Side-chain swaps in a nanobody against Arabidopsis methionine sulfoxide reductase B1

The target was the chloroplastic peptide methionine sulfoxide reductase B1 of Arabidopsis thaliana.

Target sequence: EAEKNEFASLSENEWKKRLTPEQYYITRQKGTERAFTGEYWNSKTPGVYNCVCCDTPLFDSSTKFDSGTGWPSYYQPIGNNVKTKLDLSIIFMPRQEVVCAVCNAHLGHVFDDGPRPTGKRYCLNSAALKLNALEKTRD

Starting nanobody, numbered sequentially along the chain: QLQLVESGGGLVQAGGSMRLSCAASGTFTIVYMGWHRQAPGKQRELVAKIVRGRASYDDSVKGRFTISRDNTKNTVYLQMNSLKVEDTAVYYCAAVDETSGGARYWGQGTQVTVSS

Predicted starting complex, target first:
Amino acid sequence: EAEKNEFASLSENEWKKRLTPEQYYITRQKGTERAFTGEYWNSKTPGVYNCVCCDTPLFDSSTKFDSGTGWPSYYQPIGNNVKTKLDLSIIFMPRQEVVCAVCNAHLGHVFDDGPRPTGKRYCLNSAALKLNALEKTRD
Amino acid sequence: QLQLVESGGGLVQAGGSMRLSCAASGTFTIVYMGWHRQAPGKQRELVAKIVRGRASYDDSVKGRFTISRDNTKNTVYLQMNSLKVEDTAVYYCAAVDETSGGARYWGQGTQVTVSS
Repeated sequence: EAEKNEFASLSENEWKKRLTPEQYYITRQKGTERAFTGEYWNSKTPGVYNCVCCDTPLFDSSTKFDSGTGWPSYYQPIGNNVKTKLDLSIIFMPRQEVVCAVCNAHLGHVFDDGPRPTGKRYCLNSAALKLNALEKTRD
Repeated sequence: QLQLVESGGGLVQAGGSMRLSCAASGTFTIVYMGWHRQAPGKQRELVAKIVRGRASYDDSVKGRFTISRDNTKNTVYLQMNSLKVEDTAVYYCAAVDETSGGARYWGQGTQVTVSS
């Protein structure tokens, strides 16, 4: 209960202090970064992508794939750590918004044109994510 | 809204060639253009795409199909050579603009039928 209330009780001013202006715009104001401008659209670094707002693990790099769209794309989230909401902001083009299940940060959208096994394409903003890179092991 | 108009489909003999065209209307910056196809009873599959000038192809069409883009006309082409009966499908043009958050816009499709 306290963990849920920790993020639910933060004011918009508190989020602005925690986040860069771009991170705030994307995650708290439902912005979208321009294609091919984010940090992760072409990253192949192994690791876990966490919510930039609350550090919840959201996507494993093993589910990341090249969608050709200029945004980082994943076919499966970690557990139930994201939620979807119907987004009607574009007339005649309903979309499924993807948010962090813990802090409701806007992450991007999910589409049904993704690869196996899920058929899903979670098309996200790099500015909503923080990659915790997997430490390389030496043999 | 971005609109895509395909042309060039039809009936063709196995071993033959066909060229598809897709014109994108509007003033949007398009970051992805590609061709997908859907055979009866199958899922729509990527055939070829061109992203920032780089072409890529499904393995089943490499060496036979060529995608190209005329940036002055916002038009993408699919040249299909050495056609096979299994290339029979409805071919859809797809595009993504830089403002759509990754949503794909689709044309209405054009039928390609390859006869033996």

All structures here were computed, so every effect on binding is a prediction and not a measurement.

Round 1 made the swap A103L in CDR3, and predicted affinity was essentially unchanged. Ala103 had rested against the target's Phe111, and leucine kept that contact while reaching the target's Met93. The extra hydrophobic contact brought no evident benefit, so the starting nanobody remained the template, the best design so far on which each new swap was made.

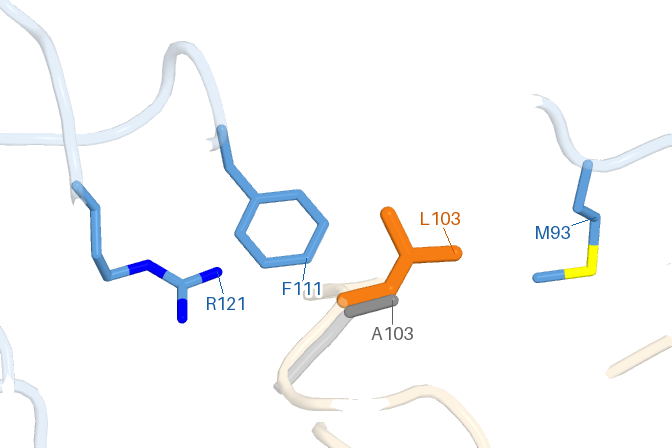
A103L beside target Met93, Phe111 and Arg121, with the old side chain gray, the new one orange and target residues blue. Throughout, dashed lines are the polar contacts of just the one model drawn; only those that persist from model to model count as bonds in the text.

Round 2 tried R52F in CDR2, and predicted affinity decreased. Arg52 had lain against the target's Phe36, a pairing that can suit arginine's flat, charged end. The phenylalanine variant could not be placed reliably on the target, so its contacts offered no explanation.

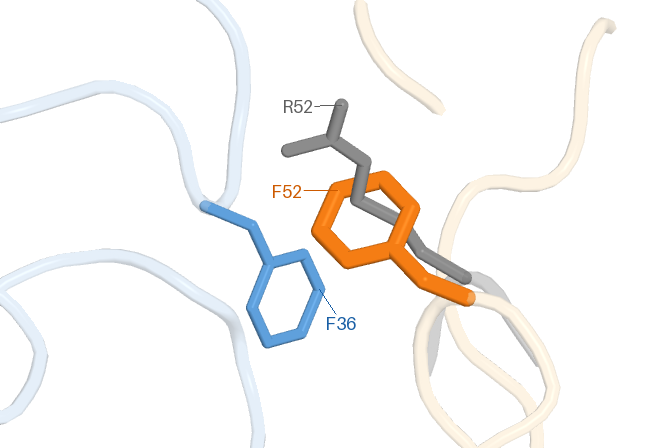
R52F near target Phe36, with the old binder laid onto the new pose.

In round 3, R104W in CDR3 lowered predicted affinity. Arg104 had formed a salt bridge with the target's Asp113 and a hydrogen bond to its Ser67 backbone, while sitting close to the like charge of its Arg121. Tryptophan made only a hydrogen bond to Asp113. It removed the possible repulsion, but its bulky ring perhaps fitted too poorly to repay the lost interactions.

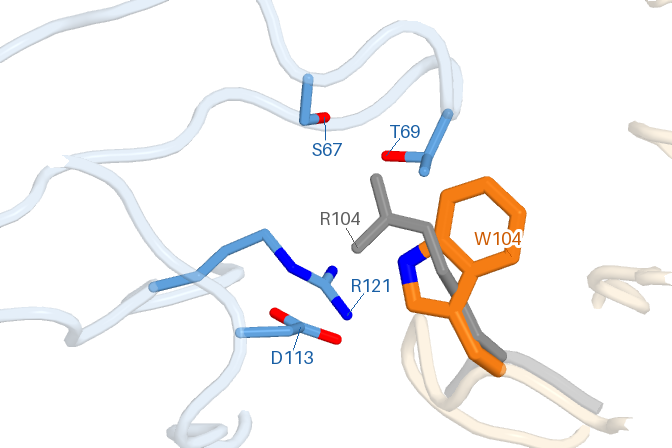
R104W among target Ser67, Thr69, Asp113 and Arg121.

Round 4 introduced D97W in CDR3, and predicted affinity increased. Asp97 had only grazed the target's Trp71, whereas tryptophan settled against the target's Phe92 and Met93. Next door, the binder's Val96 met Trp71, and its Glu98 gained a salt bridge with the target's Arg34. The benefit could have come from the new ring or from removing an unpaired charge near a hydrophobic surface. This design became the template.

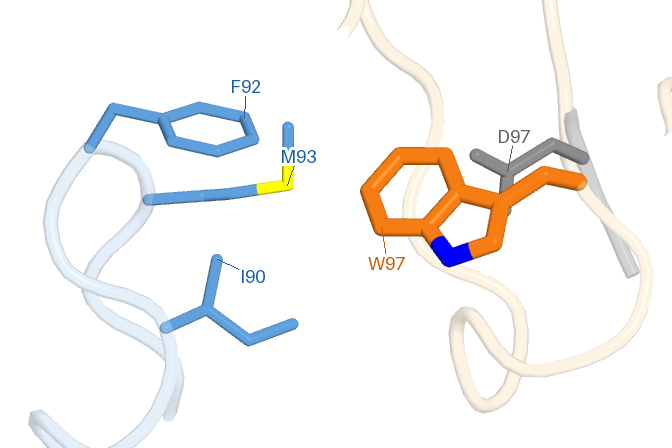
D97W with target Ile90, Phe92 and Met93.

With G101D in round 5, predicted affinity fell. Gly101, in CDR3, had lightly touched a pocket lined by the target's Thr32, Trp71, Arg95, His109, Phe111 and Cys123. Aspartate hydrogen-bonded to Thr32 and His109 and formed a salt bridge with Arg95, but the binder's Trp97 came away from the target's Phe92 and Met93. This version of the loop may have been unable to satisfy both sites.

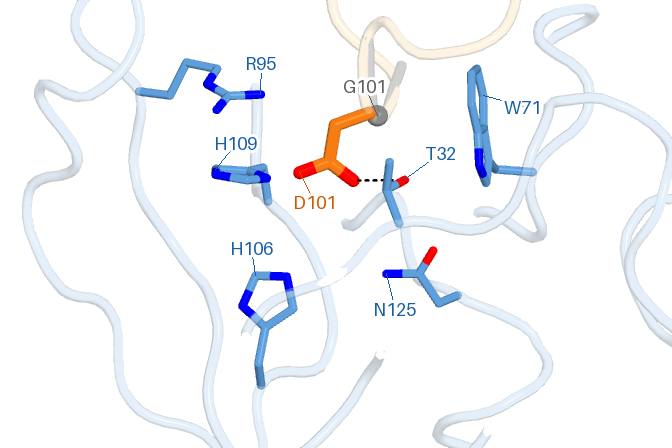
G101D with target Thr32, Trp71, Arg95 and His109.

Round 6 tested W97M, which left predicted affinity about level. Methionine gave up the contacts with the target's Phe92 and Met93 and merely brushed its Trp71. Since that cost so little, the gain in round 4 probably owed more to losing aspartate than to adding an aromatic ring. The template kept Trp97.

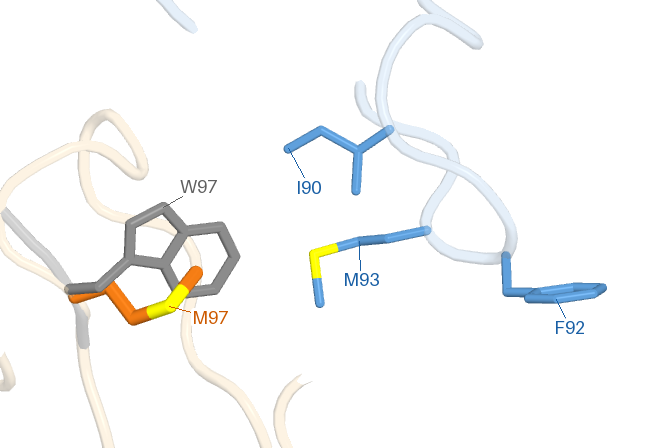
W97M beside target Ile90, Phe92 and Met93.

The swap in round 7 was T99Q in CDR3, and it decreased predicted affinity. Thr99 had sat loosely by the target's Thr32, Arg34 and Trp71, while glutamine only skimmed its Ile90. The binder's Val96 and Trp97 also lost their contacts with the target's Trp71 and Phe92, respectively. The longer side chain seemingly unsettled the loop without finding a polar partner.

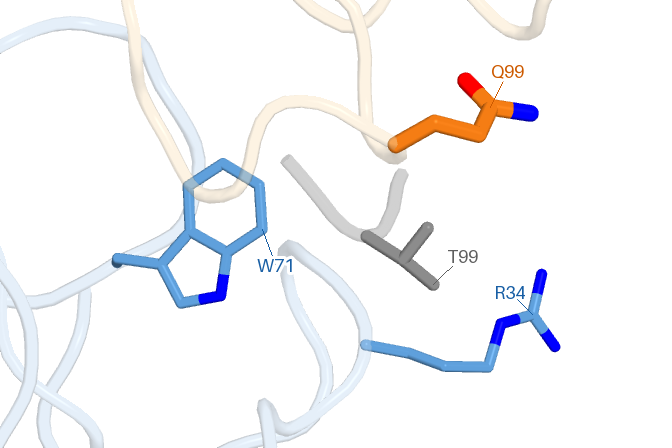
T99Q near target Arg34 and Trp71.

Round 8 made R104F, and predicted affinity rose. Phenylalanine abandoned arginine's bonds to the target's Ser67 and Asp113 and lay against its Thr69. Removing a positive charge beside the target's Arg121 plausibly helped, but tryptophan had done that too, on the earlier template, and fared worse. The fit of the smaller ring therefore probably mattered as well. Phe104 joined Trp97 in the template.

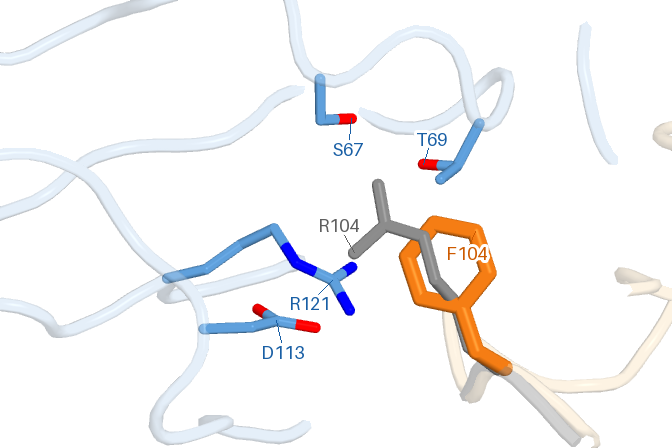
R104F among target Ser67, Thr69, Asp113 and Arg121.

Round 9 paired T99V with S100G, giving a decrease in predicted affinity. Val99 traded threonine's light contacts for equally faint ones with the target's Ile90 and Arg95, and Gly100 kept serine's backbone hydrogen bond to Arg95. Elsewhere, the binder's Val31 shifted from the target's Phe36 to Trp71, and its Val96 lost Trp71. Neither swap could be blamed individually.

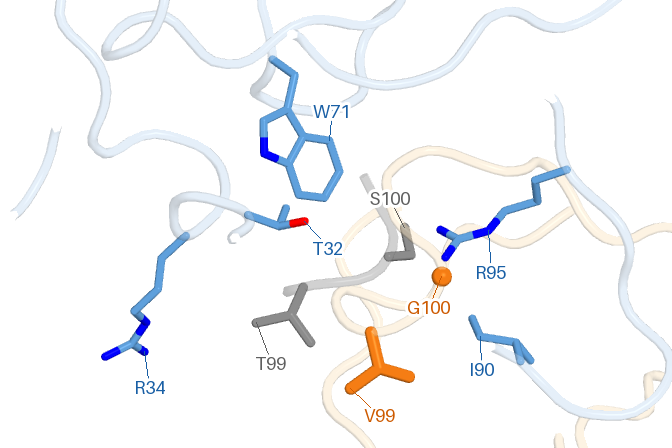
T99V and S100G with target Thr32, Arg34, Trp71, Ile90 and Arg95.

S100T, in round 10, reduced predicted affinity. Threonine preserved the backbone bond to the target's Arg95 and added contacts with its Ile90 and Met93. Meanwhile, the binder's Trp97, Val96 and Val31 parted from the target's Ile90, Trp71 and Phe36, respectively. A branched side chain here may have claimed space at the expense of other binder residues.

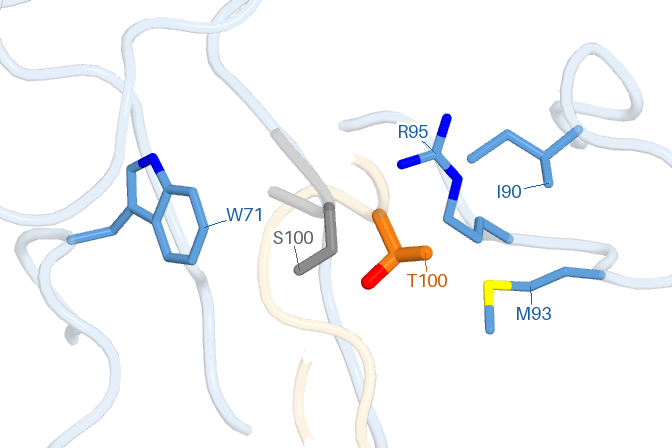
S100T with target Trp71, Ile90, Met93 and Arg95.

Round 11 combined T99V and G101D, and predicted affinity dropped. Both positions had made only light contacts. Now Val99 leaned on the target's Arg34, and Asp101 engaged its Thr32, His109 and Arg95. However, the binder's Ser100 lost its backbone bond to Arg95, which suggested that the new salt bridge to that arginine displaced an existing interaction.

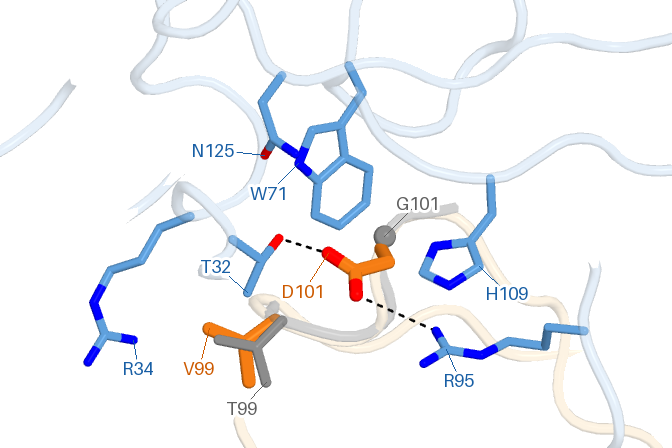
T99V and G101D with target Thr32, Arg34, Arg95 and His109.

In round 12, the swap R52W decreased predicted affinity. Tryptophan contacted the target's Phe36 just as arginine had, while the binder's Trp97 and Tyr105 lost hold of the target's Ile90 and Met93. Both aromatic replacements had now fared worse, so arginine's charge or flexibility may have been useful, although the local contacts did not show why.

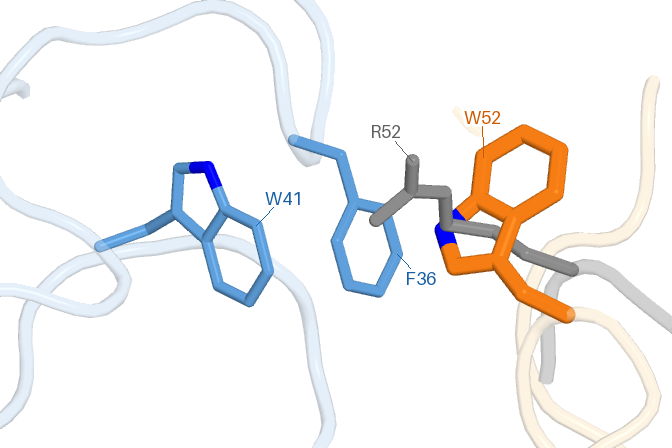
R52W beside target Phe36 and Trp41.

Round 13 put S100G together with G101D, and predicted affinity held steady. Position 100 lost its backbone bond to the target's Arg95, while Asp101 formed a salt bridge with that residue in place of glycine's faint contacts. Aspartate had twice accompanied a decrease when next to Ser100, so a flexible glycine neighbor may have made it easier to accommodate. The template did not change.

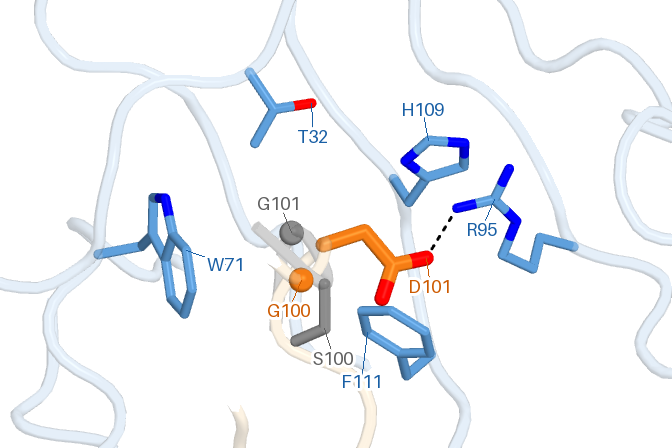
S100G and G101D with target Thr32, Trp71, Arg95, His109 and Phe111.

Y32S in CDR1 and G102Q in CDR3 made up round 14, and predicted affinity went down. Ser32 hydrogen-bonded to the backbone of the target's Gly68, which tyrosine had only grazed in the template. Gln102 retained glycine's backbone bond to the target's Arg121 and reached among its Thr32, Trp71 and Phe111, bonding to its His109 and Cys123. But the binder's Glu98 lost its contact with the target's Arg34 and its backbone pairing with the target's Ala35. Filling the pocket may have pulled that stretch of the loop away, though the swaps were not tested apart.

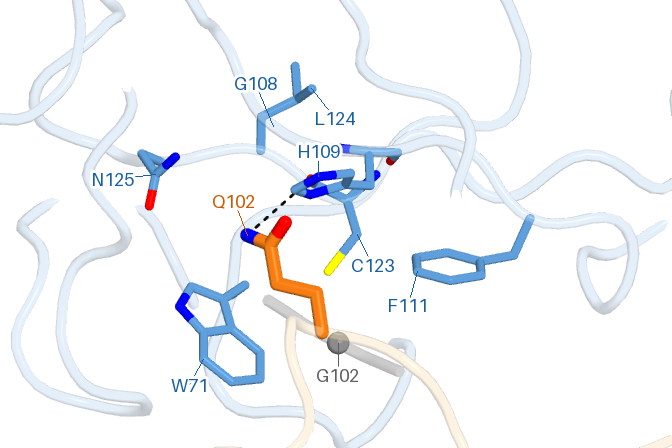
G102Q with target Trp71, His109, Phe111 and Cys123.

Round 15 brought in W97P and S100G, which increased predicted affinity. Proline surrendered tryptophan's contacts with the target's Ile90 and Met93 and scarcely reached its Trp71. Gly100 maintained the backbone bond to the target's Arg95, and the binder's Val96 moved from Trp71 to the target's Thr69. These contacts did not explain the gain. One possibility was a better loop shape, with proline restricting the backbone and glycine allowing a turn. Both swaps entered the template, alongside Phe104.

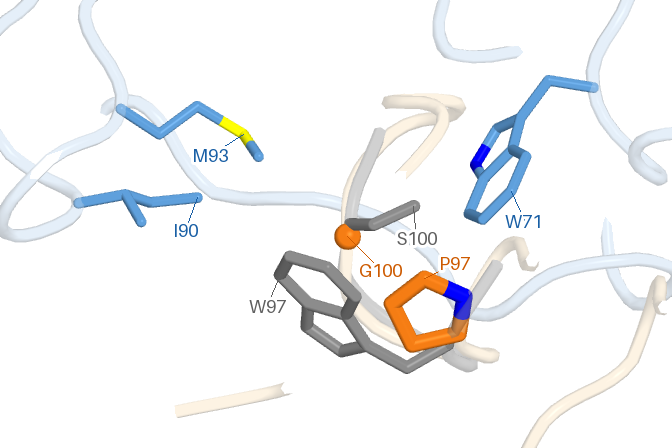
W97P and S100G near target Trp71, Ile90 and Met93.

Round 16 coupled K49N in CDR2 with T99Y, and predicted affinity declined. Asn49 lost lysine's slight touch on the target's Gly68. Tyr99 lay against the target's Arg34 and hydrogen-bonded to it, where threonine had made only marginal contact. The added interactions left the decline unexplained, but every design that replaced Thr99 had fared worse.

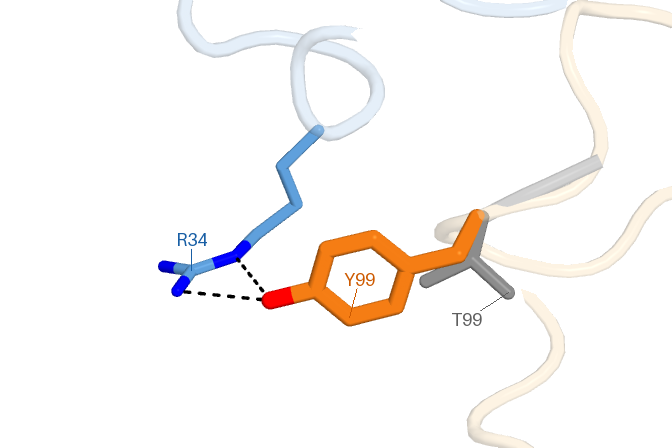
T99Y beside target Arg34.

Round 17 applied G101D to the current template, with no appreciable change in predicted affinity. Where glycine had loosely bordered the pocket, aspartate made a salt bridge with the target's Arg95 and a hydrogen bond to its His109. As in round 13, it was tolerated next to Gly100, its bonds perhaps just repaying the cost of stripping water from a charge. The template retained Gly101.

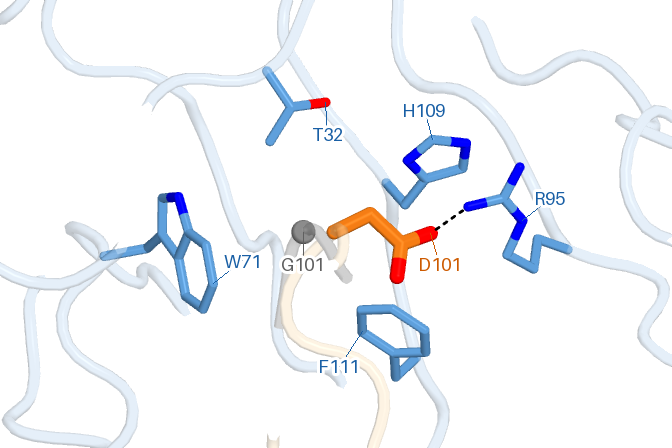
G101D with target Thr32, Trp71, Arg95, His109 and Phe111.

In round 18, V31W in CDR1 came with G102L, and predicted affinity decreased sharply. Val31 had nestled against the target's Ala35 and Phe36, and Gly102 had bonded through its backbone to the target's Arg121. No dependable binding arrangement emerged for the variant. Crowding at either position was a reasonable guess, but there were no contacts to confirm it.

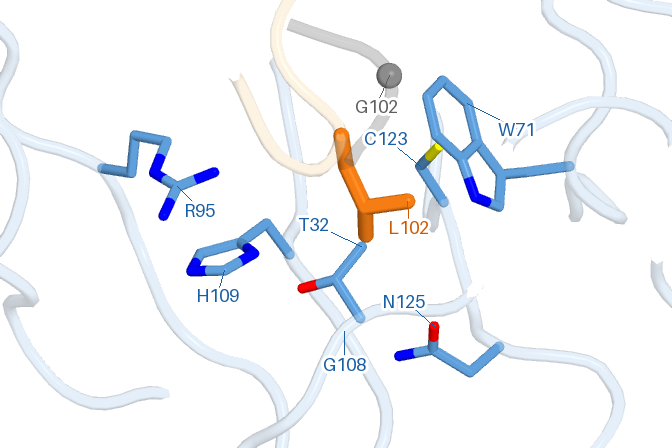
G102L with target Thr32, Trp71, Arg95, His109 and Cys123.

Round 19 tried S56D in CDR2 with A103L, and predicted affinity stayed about the same. Position 56 made no lasting contact with the target as either residue. Leu103 again added the target's Met93 to alanine's contact with its Phe111, to as little effect as in round 1. Neither swap was kept.

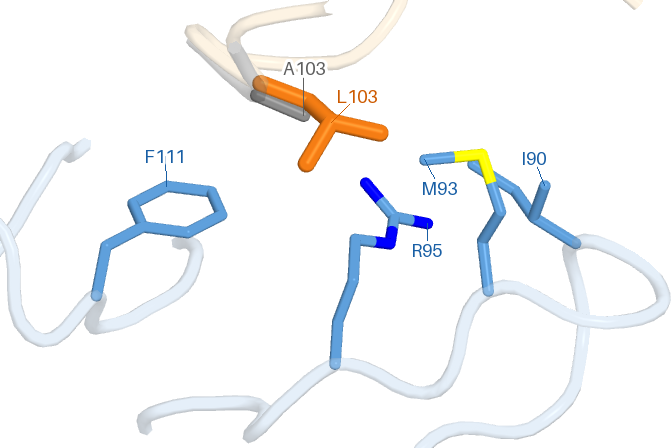
A103L with target Ile90, Met93, Arg95 and Phe111.

The best design overall was the template from round 15, which differed from the start by D97P, S100G and R104F. Its predicted affinity was far higher than that of the starting nanobody, and its interface was modeled with moderate confidence.

Final sequence: QLQLVESGGGLVQAGGSMRLSCAASGTFTIVYMGWHRQAPGKQRELVAKIVRGRASYDDSVKGRFTISRDNTKNTVYLQMNSLKVEDTAVYYCAAVPETGGGAFYWGQGTQVTVSS

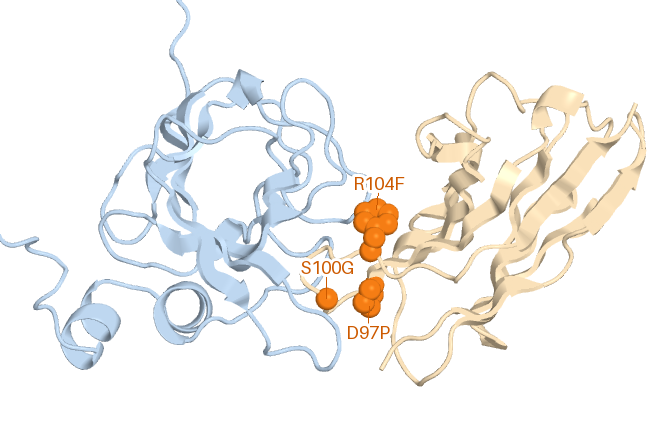
The whole final complex, with the target pale blue, the binder pale orange and the side chains that differ from the start as orange spheres.

Taken together, the predictions favored a binder that held the target's Phe36 with Val31, Val51 and Arg52 and left the rest of the interface to CDR3. In that loop, hydrophobic side chains covered the target's surface: Val96 and Phe104 on its Thr69, Ala103 on its Phe111, and Tyr105 on its Met93. Phe104 also lay against the target's Arg121, where a neutral ring of moderate size did better than arginine or tryptophan. Backbone hydrogen bonds tied the binder's Glu98, Gly100 and Gly102 to the target's Ala35, Arg95 and Arg121, respectively, and Glu98 also rested on the target's Arg34.

The predictions also favored an uncharged residue at binder position 97, best of all proline together with Gly100, with threonine at 99 and glycines at 101 and 102. Leu103 added nothing, and Asp101 was at best neutral. The swaps to avoid were aromatics at 52, tryptophan at 104, threonine at 100 and replacements of Thr99, and probably larger residues at 31 or 102, although those were tried only in pairs. Adding side-chain hydrogen bonds or salt bridges in the target's pocket around His109 never increased predicted affinity.